# Shaping a minibinder against caffeoyl-CoA O-methyltransferase

The target was caffeoyl-CoA O-methyltransferase from Alicyclobacillus: MWMDRTSYAEQLLPKDPNLTQVLHVLDAHGLPQMSVRPMLGQLLTVLSKGCQRALEIGTYAGYSGICIARGLTPEGRLVTIEQRANHAELAARNFRDAGLAEVVEIRVGDALEQLESLMKESGEPFDLVFIDADKPRYGKYLETVLPLCRVGAWIVCDNVLARDRVLDPNDQNPTPAAMRRFNQGLFHHPRLTSALLPIYDGIALARVGPTSG

The starting design was a 94-residue minibinder: KKFKLSDKYQKKFDEFIKKNLEKFEKEMKKKGISSKKAEKFLKKQKKKAKKNLKYFLEMNDDEPFTDDQFLDMMDKIEDSANLRFKKFLLEVLK

Predicted starting complex, target first:
């Protein structure tokens, strides 16, 4: 069972029937297992502790959304954006079954359009943002969410190594090329203090600082 | 509309599935899992991988796959298969 460091760490997690059900439902619907890996899910719960407002780009079946919602304050809310209605419907059922229907708001549509709508709403700033969607647009997502973030907010991004394709500078396909640029921008952005954890497919963490001046 | 992979990509997908299933079969044999259980699992995994392919084809309905999109799809299908295999091993070997 403990074949490597990752397996050892993951077996430390208590069983979670709601997260197990999400994975079961994905299989039952013939959908691929693309949910966050278990320790990233737990990291999201850890970082969401004490947060009042969280944002997720890429809902899928709701696995990470459940993880985020679990850490929020009692009045805390998660806004999660999903482009595909069938994913959003599945996620809505999974949130309801987890007792989170009143905690999570799902917005269906293109992520940039939904972010623009959030800017017009002038709501409270987000304490945590999780980016887990189409990699070529990560840079645009980051640029768009920064004005929505509280100073001291976390920004978390999954899959930032693009299955190690970022490691080959000669691979000029859109995804690894965009991801190399995103990673560079993340580490040189004047408002961000950033780290990249080379576990799973790479997890980027950033803390939002004040604007200068 | 009808969606399918190009002949080049279909061949690569079929080779990937064969290699992935051979890897699982080898590990199950090494762990002493019965031939009957192993055969049933492998057949089910092949079917699920084809369902996952159909999902990705439907997501890409207006465009042929670029190399980038195909590689991303293959990675996700492999990850899904590996997670299902890990779950199966935990259930059978407890």

The site combined a hydrophobic loop patch, formed by target Leu31, Pro32 and Met34, with basic residues including target Lys135, Arg163 and Arg165. The binder's second helix laid aromatic side chains against the patch, while its third helix offered acidic ones to the positive charges.

All structures and binding effects here were predicted by computation, not measured in experiments. Each candidate was made from, and compared with, the best design so far.

## The hydrophobic patch and its surroundings

The first candidate combined p.Tyr55Arg, p.Asp68Asn and p.Asp75Pro. Binder Tyr55 had rested against target Leu31, Pro32, Met34 and His87, hydrogen-bonding to the histidine. Binder Asp68 and Asp75 had formed salt bridges with target Arg165 and Arg163, respectively. Relative to the start, predicted binding deteriorated sharply. No reliable pose emerged. Lost packing, lost charges and a proline within a helix could all have contributed.

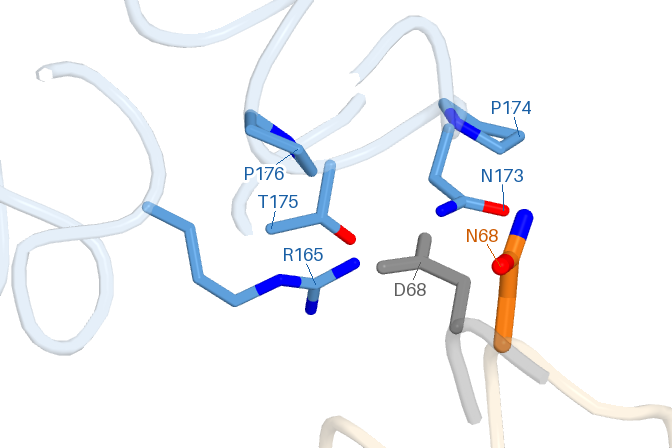
The p.Asp68Asn substitution laid onto the earlier pose near target Arg165 and Thr175, with the old side chain gray, the new one orange and target residues blue. Throughout, dashed lines are the polar contacts of just the one model drawn; a bond that most other predictions lack is treated as absent in the text.

Next came p.Tyr55Leu, p.Asp75Leu and p.Lys86Phe, replacing the same tyrosine and the binder's salt-bridge partners for target Arg163 and Glu10. The calculations suggested much poorer binding. The binder could not be placed with confidence, so hydrophobic side chains apparently did not make up for the ring and charges removed together.

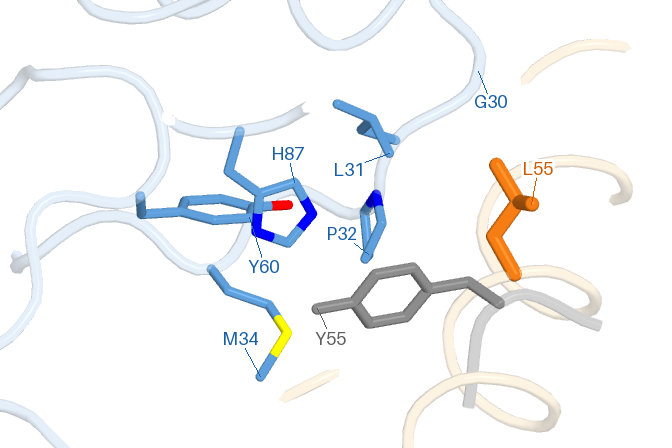
The p.Tyr55Leu substitution with target Leu31, Pro32, Met34 and His87.

On its own, p.Tyr55Asn exchanged the ring on the patch for a short amide. The result was likely a far poorer binder than the start, again without a dependable pose. This isolated position 55 as important, probably because a large ring covers surface that asparagine cannot reach.

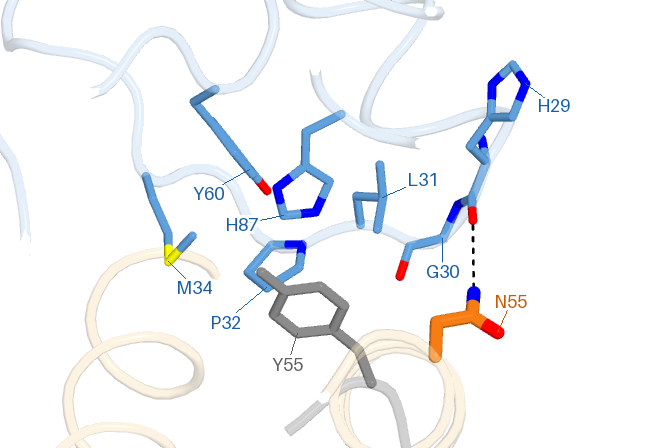
The p.Tyr55Asn substitution near target Leu31, Pro32, Met34 and His87.

Another candidate paired p.Met59Glu with p.Lys76Pro. Binder Met59 had touched target Arg84 and hydrogen-bonded to it through the backbone, while binder Lys76 had lain against target Met34, near the like charge of Lys135. Predicted binding weakened. Glu59 formed a salt bridge with target Arg84 and Pro76 still touched Met34, but binder Lys86 lost its bridge to target Glu10. Proline lacks the backbone hydrogen that a helix relies on and may have disturbed the third helix, though it was not tested alone.

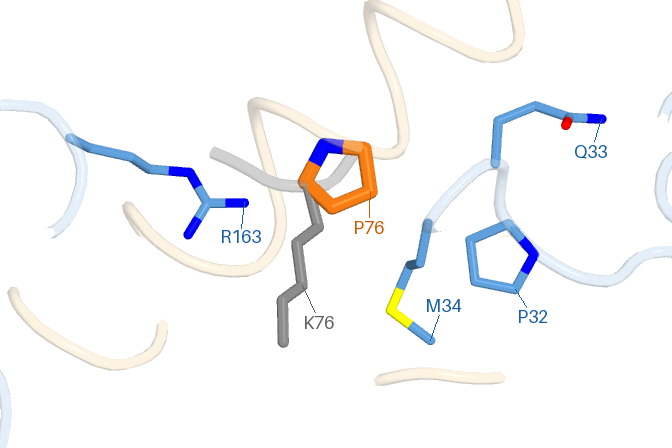
The p.Lys76Pro substitution with target Pro32, Gln33, Met34 and Arg163.

With p.Tyr55Phe, the binder kept its ring but gave up the hydroxyl suited to bonding with target His87. Modelling suggested poorer binding. Phe55 still met target Leu31, Pro32 and His87, but the hydrogen bond and the Met34 contact were gone. Tyrosine's hydroxyl seemed to provide both a polar interaction and a fuller fit.

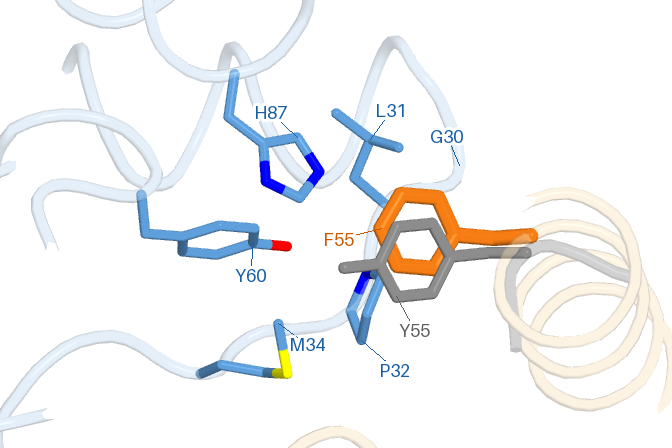
The p.Tyr55Phe substitution beside target Leu31, Pro32, Met34 and His87.

## Opposite ends of the third helix's contact surface

The p.Asp68Tyr substitution replaced an aspartate that had paired with target Arg165, nestled against Asn173, Pro174 and Thr175, and hydrogen-bonded to the threonine's backbone and side chain. This was likely a poorer binder than the start. Tyr68 touched target Asn173, Thr175 and Pro176 but made none of those polar bonds. A bulky ring probably suited this spot poorly, especially with no new salt bridge to compensate.

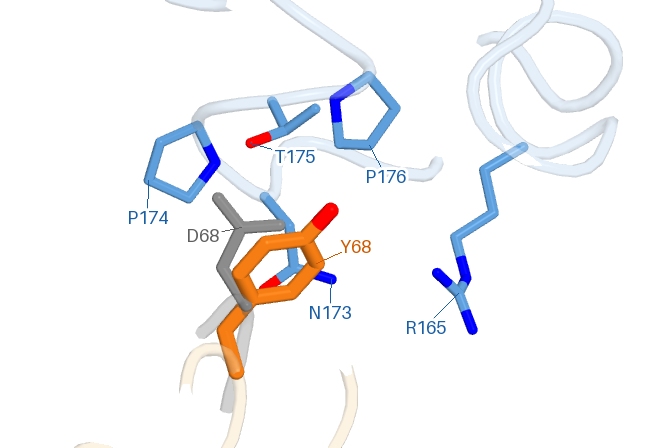
The p.Asp68Tyr substitution among target Arg165, Asn173, Thr175 and Pro176.

Farther along the helix, p.Lys87Arg changed a lysine with no lasting target contact. Predicted binding improved, and this became the best design so far. Arg87 only grazed target Leu23, but binder Lys51 now touched target Gly30, and binder Arg84 formed a salt bridge with target Asp27. The benefit may therefore have been indirect, through a small change in how the binder sat.

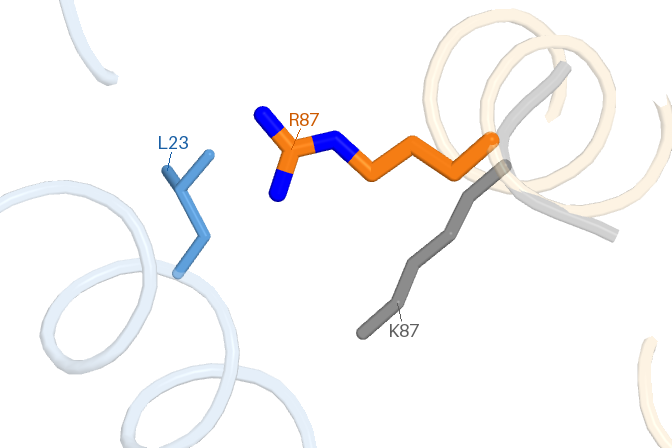
The p.Lys87Arg substitution near target Leu23.

## Around target His87 and Arg84

On that background, p.Tyr55His and p.Arg87Ala changed the ring on the patch and the arginine beside target Leu23. The calculations pointed to much poorer binding. His55 kept contact with target Leu31 and Pro32 and the hydrogen bond to target His87, but missed Met34, while binder Ala87 made no persistent contact. A smaller, more polar ring may have covered the patch less well, although removing the arginine could also have mattered.

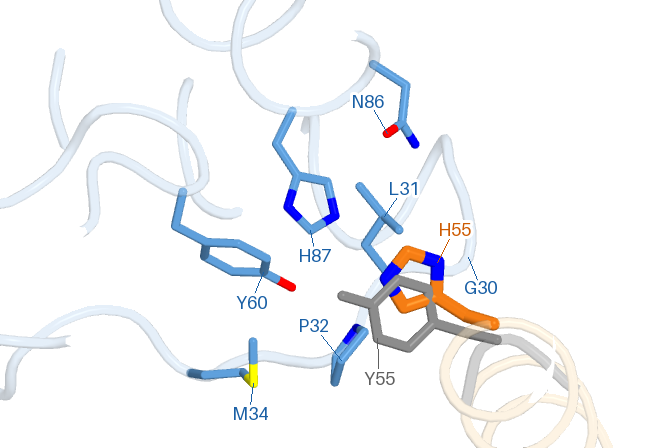
The p.Tyr55His substitution with target Leu31, Pro32, Met34 and His87.

The next candidate combined p.Met59Glu and p.Leu83Val. The methionine had leaned on target Arg84, and the leucine had brushed target Gln33. It was likely a poorer binder than the best design so far. Glu59 gained a salt bridge to that arginine and Val83 settled against Gln33, yet the recently acquired contacts with target Gly30 and Asp27 disappeared. Those losses may have outweighed the local gains.

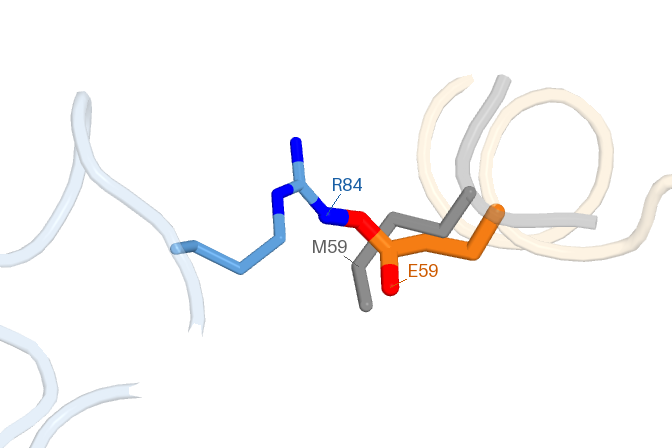
The p.Met59Glu substitution beside target Arg84.

Then p.Met59Gln and p.Asp67Ser changed the same methionine and an aspartate that had no stable target contact. Predicted binding stayed about the same, and neither was kept. Gln59 lay against target Arg84 and hydrogen-bonded to it, while Ser67 just reached target Asn173. Glutamine, similar in length to methionine, plausibly did much the same job.

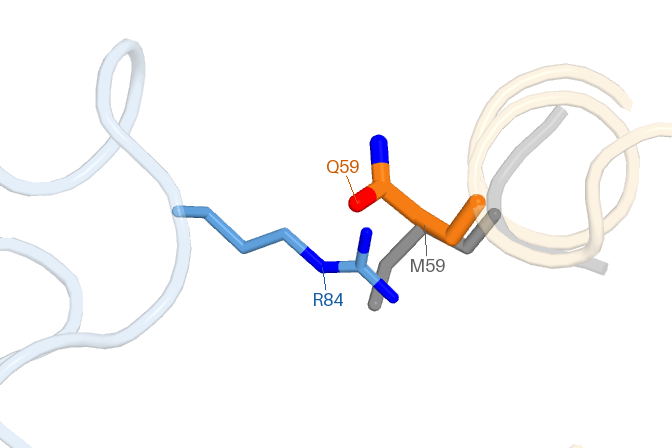
The p.Met59Gln substitution beside target Arg84.

## The charged edges and target Gln33

One candidate joined p.Asp68His with p.Lys86Glu. Binder Asp68 had bonded to target Arg165 and Thr175, and binder Lys86 had paired with target Glu10 while sitting near the like charge of Arg37. Modelling suggested essentially unchanged binding, so the pair was not retained. His68 touched only target Pro174, but Glu86 bridged to Arg37 and binder Asp75 picked up Arg165. Binder Arg84 lost its bridge to target Asp27. The new charge pairs may have balanced the losses.

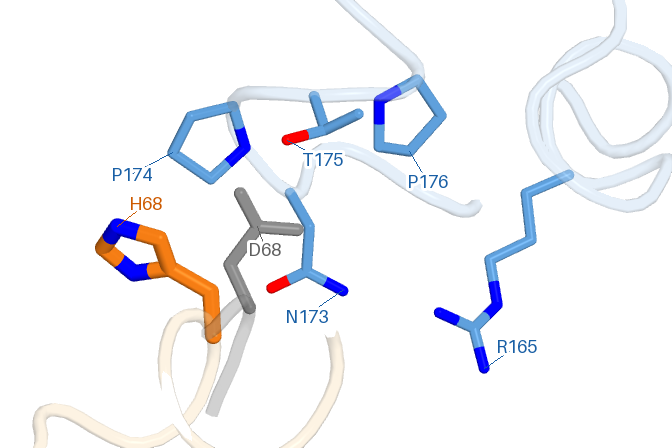
The p.Asp68His substitution near target Arg165, Pro174 and Thr175.

The binder substitutions p.Lys51Gln and p.Arg84His replaced the lysine touching target Gly30 and the arginine paired with target Asp27. This was likely a better binder, and both were carried forward alongside Arg87. His84 rested against Asp27 and hydrogen-bonded to it. Gln51 only skimmed Gly30, and binder Asn52 lost its hydrogen bond to that glycine's backbone. The compact histidine may have fitted better, but the contacts did not clearly explain the gain.

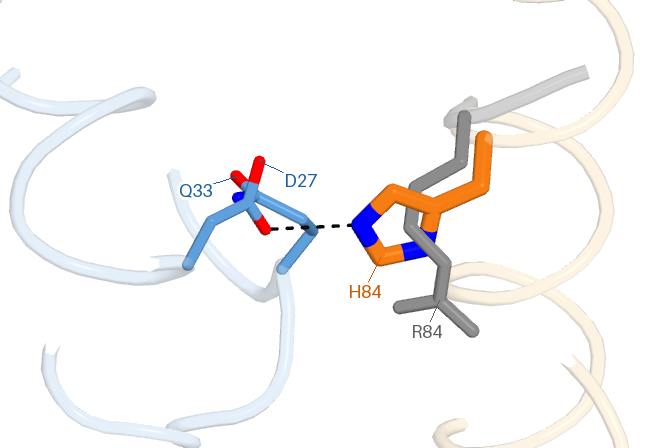
The binder's p.Arg84His substitution with target Asp27 and Gln33.

Next, p.Lys31Gln, p.Lys48Arg and p.Leu83Val arrived together. Binder Lys31, in the first helix, had made no regular target contact, Lys48 had by now only grazed target Asp27, and Leu83 had rested on target Gln33. Predicted binding improved, and all three joined the best design so far. Neither Gln31 nor Arg48 held a target contact, Val83 stayed against Gln33, and binder Ser80 gained contact with target Pro32. Because valine had also appeared in a poorer candidate, any benefit from its smaller size was uncertain and may have depended on its surroundings.

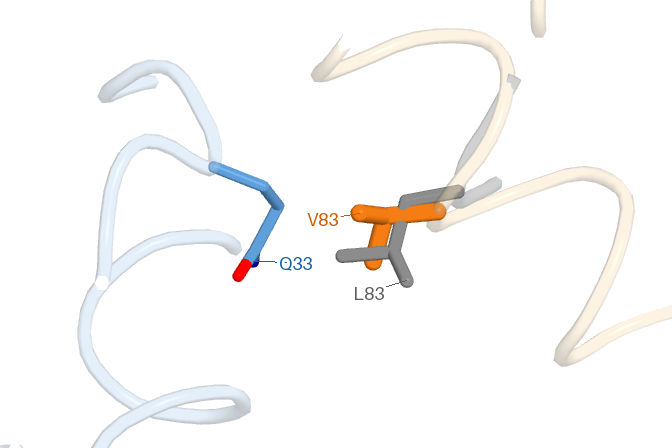
The p.Leu83Val substitution beside target Gln33.

## The target's basic side chains

The p.Asp72Glu substitution lengthened the binder side chain paired with target Lys135. The calculations suggested about the same binding, and aspartate stayed. Glu72 kept that salt bridge, added one with target Arg165 and touched target Thr175. The cost of ordering a more flexible side chain may have offset the added contacts.

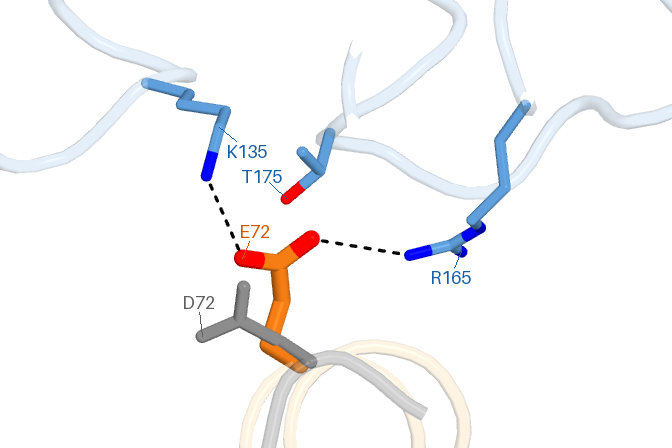
The p.Asp72Glu substitution with target Lys135, Arg165 and Thr175.

Tried alone, p.Met59Glu replaced a methionine that now touched target Arg84 and His87 and made a backbone hydrogen bond to the arginine. The candidate was likely on par with the best design so far and was not kept. Glu59 formed a salt bridge with target Arg84 but lost the hydrogen bond and the His87 contact, apparently an even trade. Its earlier poor showings may thus have reflected the accompanying substitutions or different backgrounds.

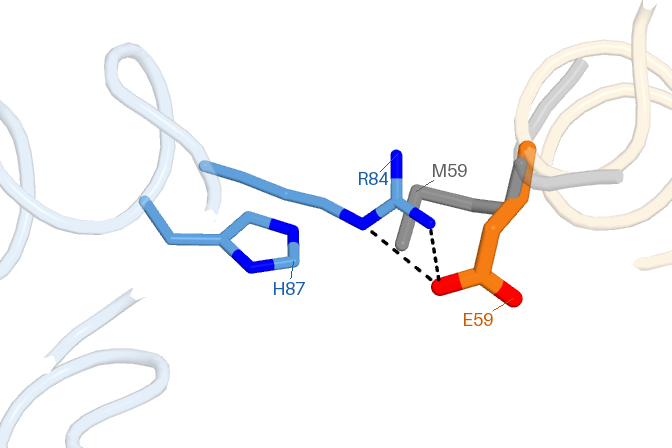
The p.Met59Glu substitution with target Arg84 and His87.

Together, p.Asp68His and p.Asp79Gly removed binder acids paired with target Arg165 and Arg163, respectively. Predicted binding deteriorated. His68 touched only target Pro174, and Gly79 scarcely reached Arg163. Binder Asp75 again picked up Arg165, while binder Asp72 traded its bridge to target Lys135 for a hydrogen bond to Thr175. Since His68 had been tolerated alongside Glu86, the decline might have reflected the absence of that glutamate, the loss of Asp79's charge or glycine's tendency to loosen helices.

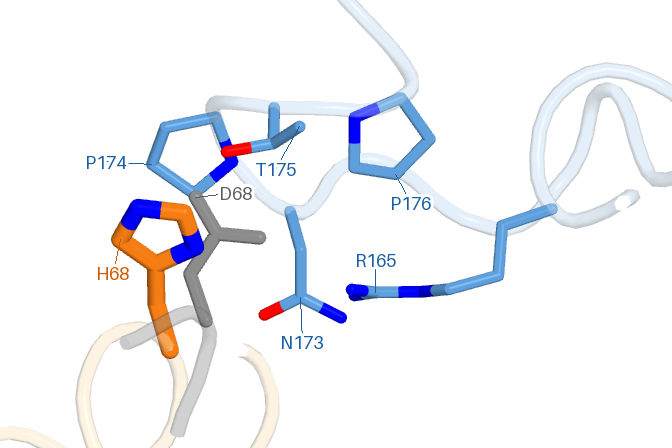
The p.Asp68His substitution among target Arg165, Asn173, Pro174 and Thr175.

## The whole interface

The best design overall carried p.Lys31Gln, p.Lys48Arg, p.Lys51Gln, p.Leu83Val, p.Arg84His and p.Lys87Arg: KKFKLSDKYQKKFDEFIKKNLEKFEKEMKKQGISSKKAEKFLKKQKKRAKQNLKYFLEMNDDEPFTDDQFLDMMDKIEDSANVHFKRFLLEVLK

It was predicted to bind far better than the start, with a confidently modelled interface. Binder His84 and Arg87 both engaged target Asp27, and binder Asp61 formed a salt bridge with target Arg84.

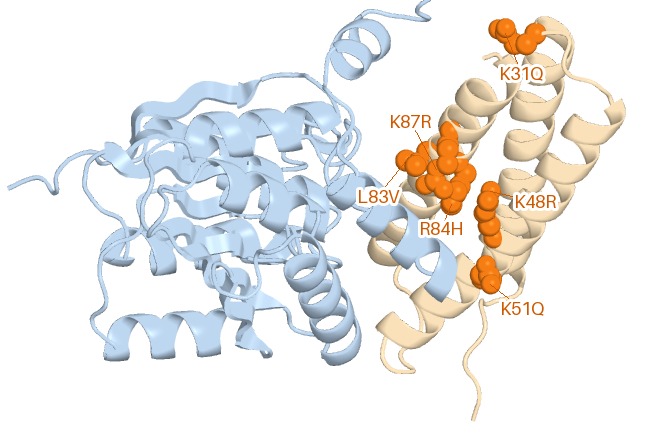
The final complex, with the target pale blue, the binder pale orange and side chains that differ from the start as orange spheres.

The predictions favored tyrosine at binder position 55, covering target Leu31, Pro32 and Met34 and hydrogen-bonding to His87, with binder Phe56 alongside. Every candidate that replaced this tyrosine fared worse, even with phenylalanine. They also favored an acidic face on the third helix, where positions 68, 72, 75, 78 and 79 met target Lys135, Arg163 and Arg165. Position 72 accepted either acid, and position 59 could tolerate glutamine or glutamate without gain.

The predicted improvements came from substitutions outside that core, mostly in combination, and left valine at binder position 83 against target Gln33, with hydrogen-bonding histidine at 84 and positive arginine at 87 facing target Asp27. The models argued against tyrosine at 68 and, less directly, against proline or glycine within the third helix. An added salt bridge was not enough on its own: the favored designs kept the aromatic patch and acidic face while adjusting their edges.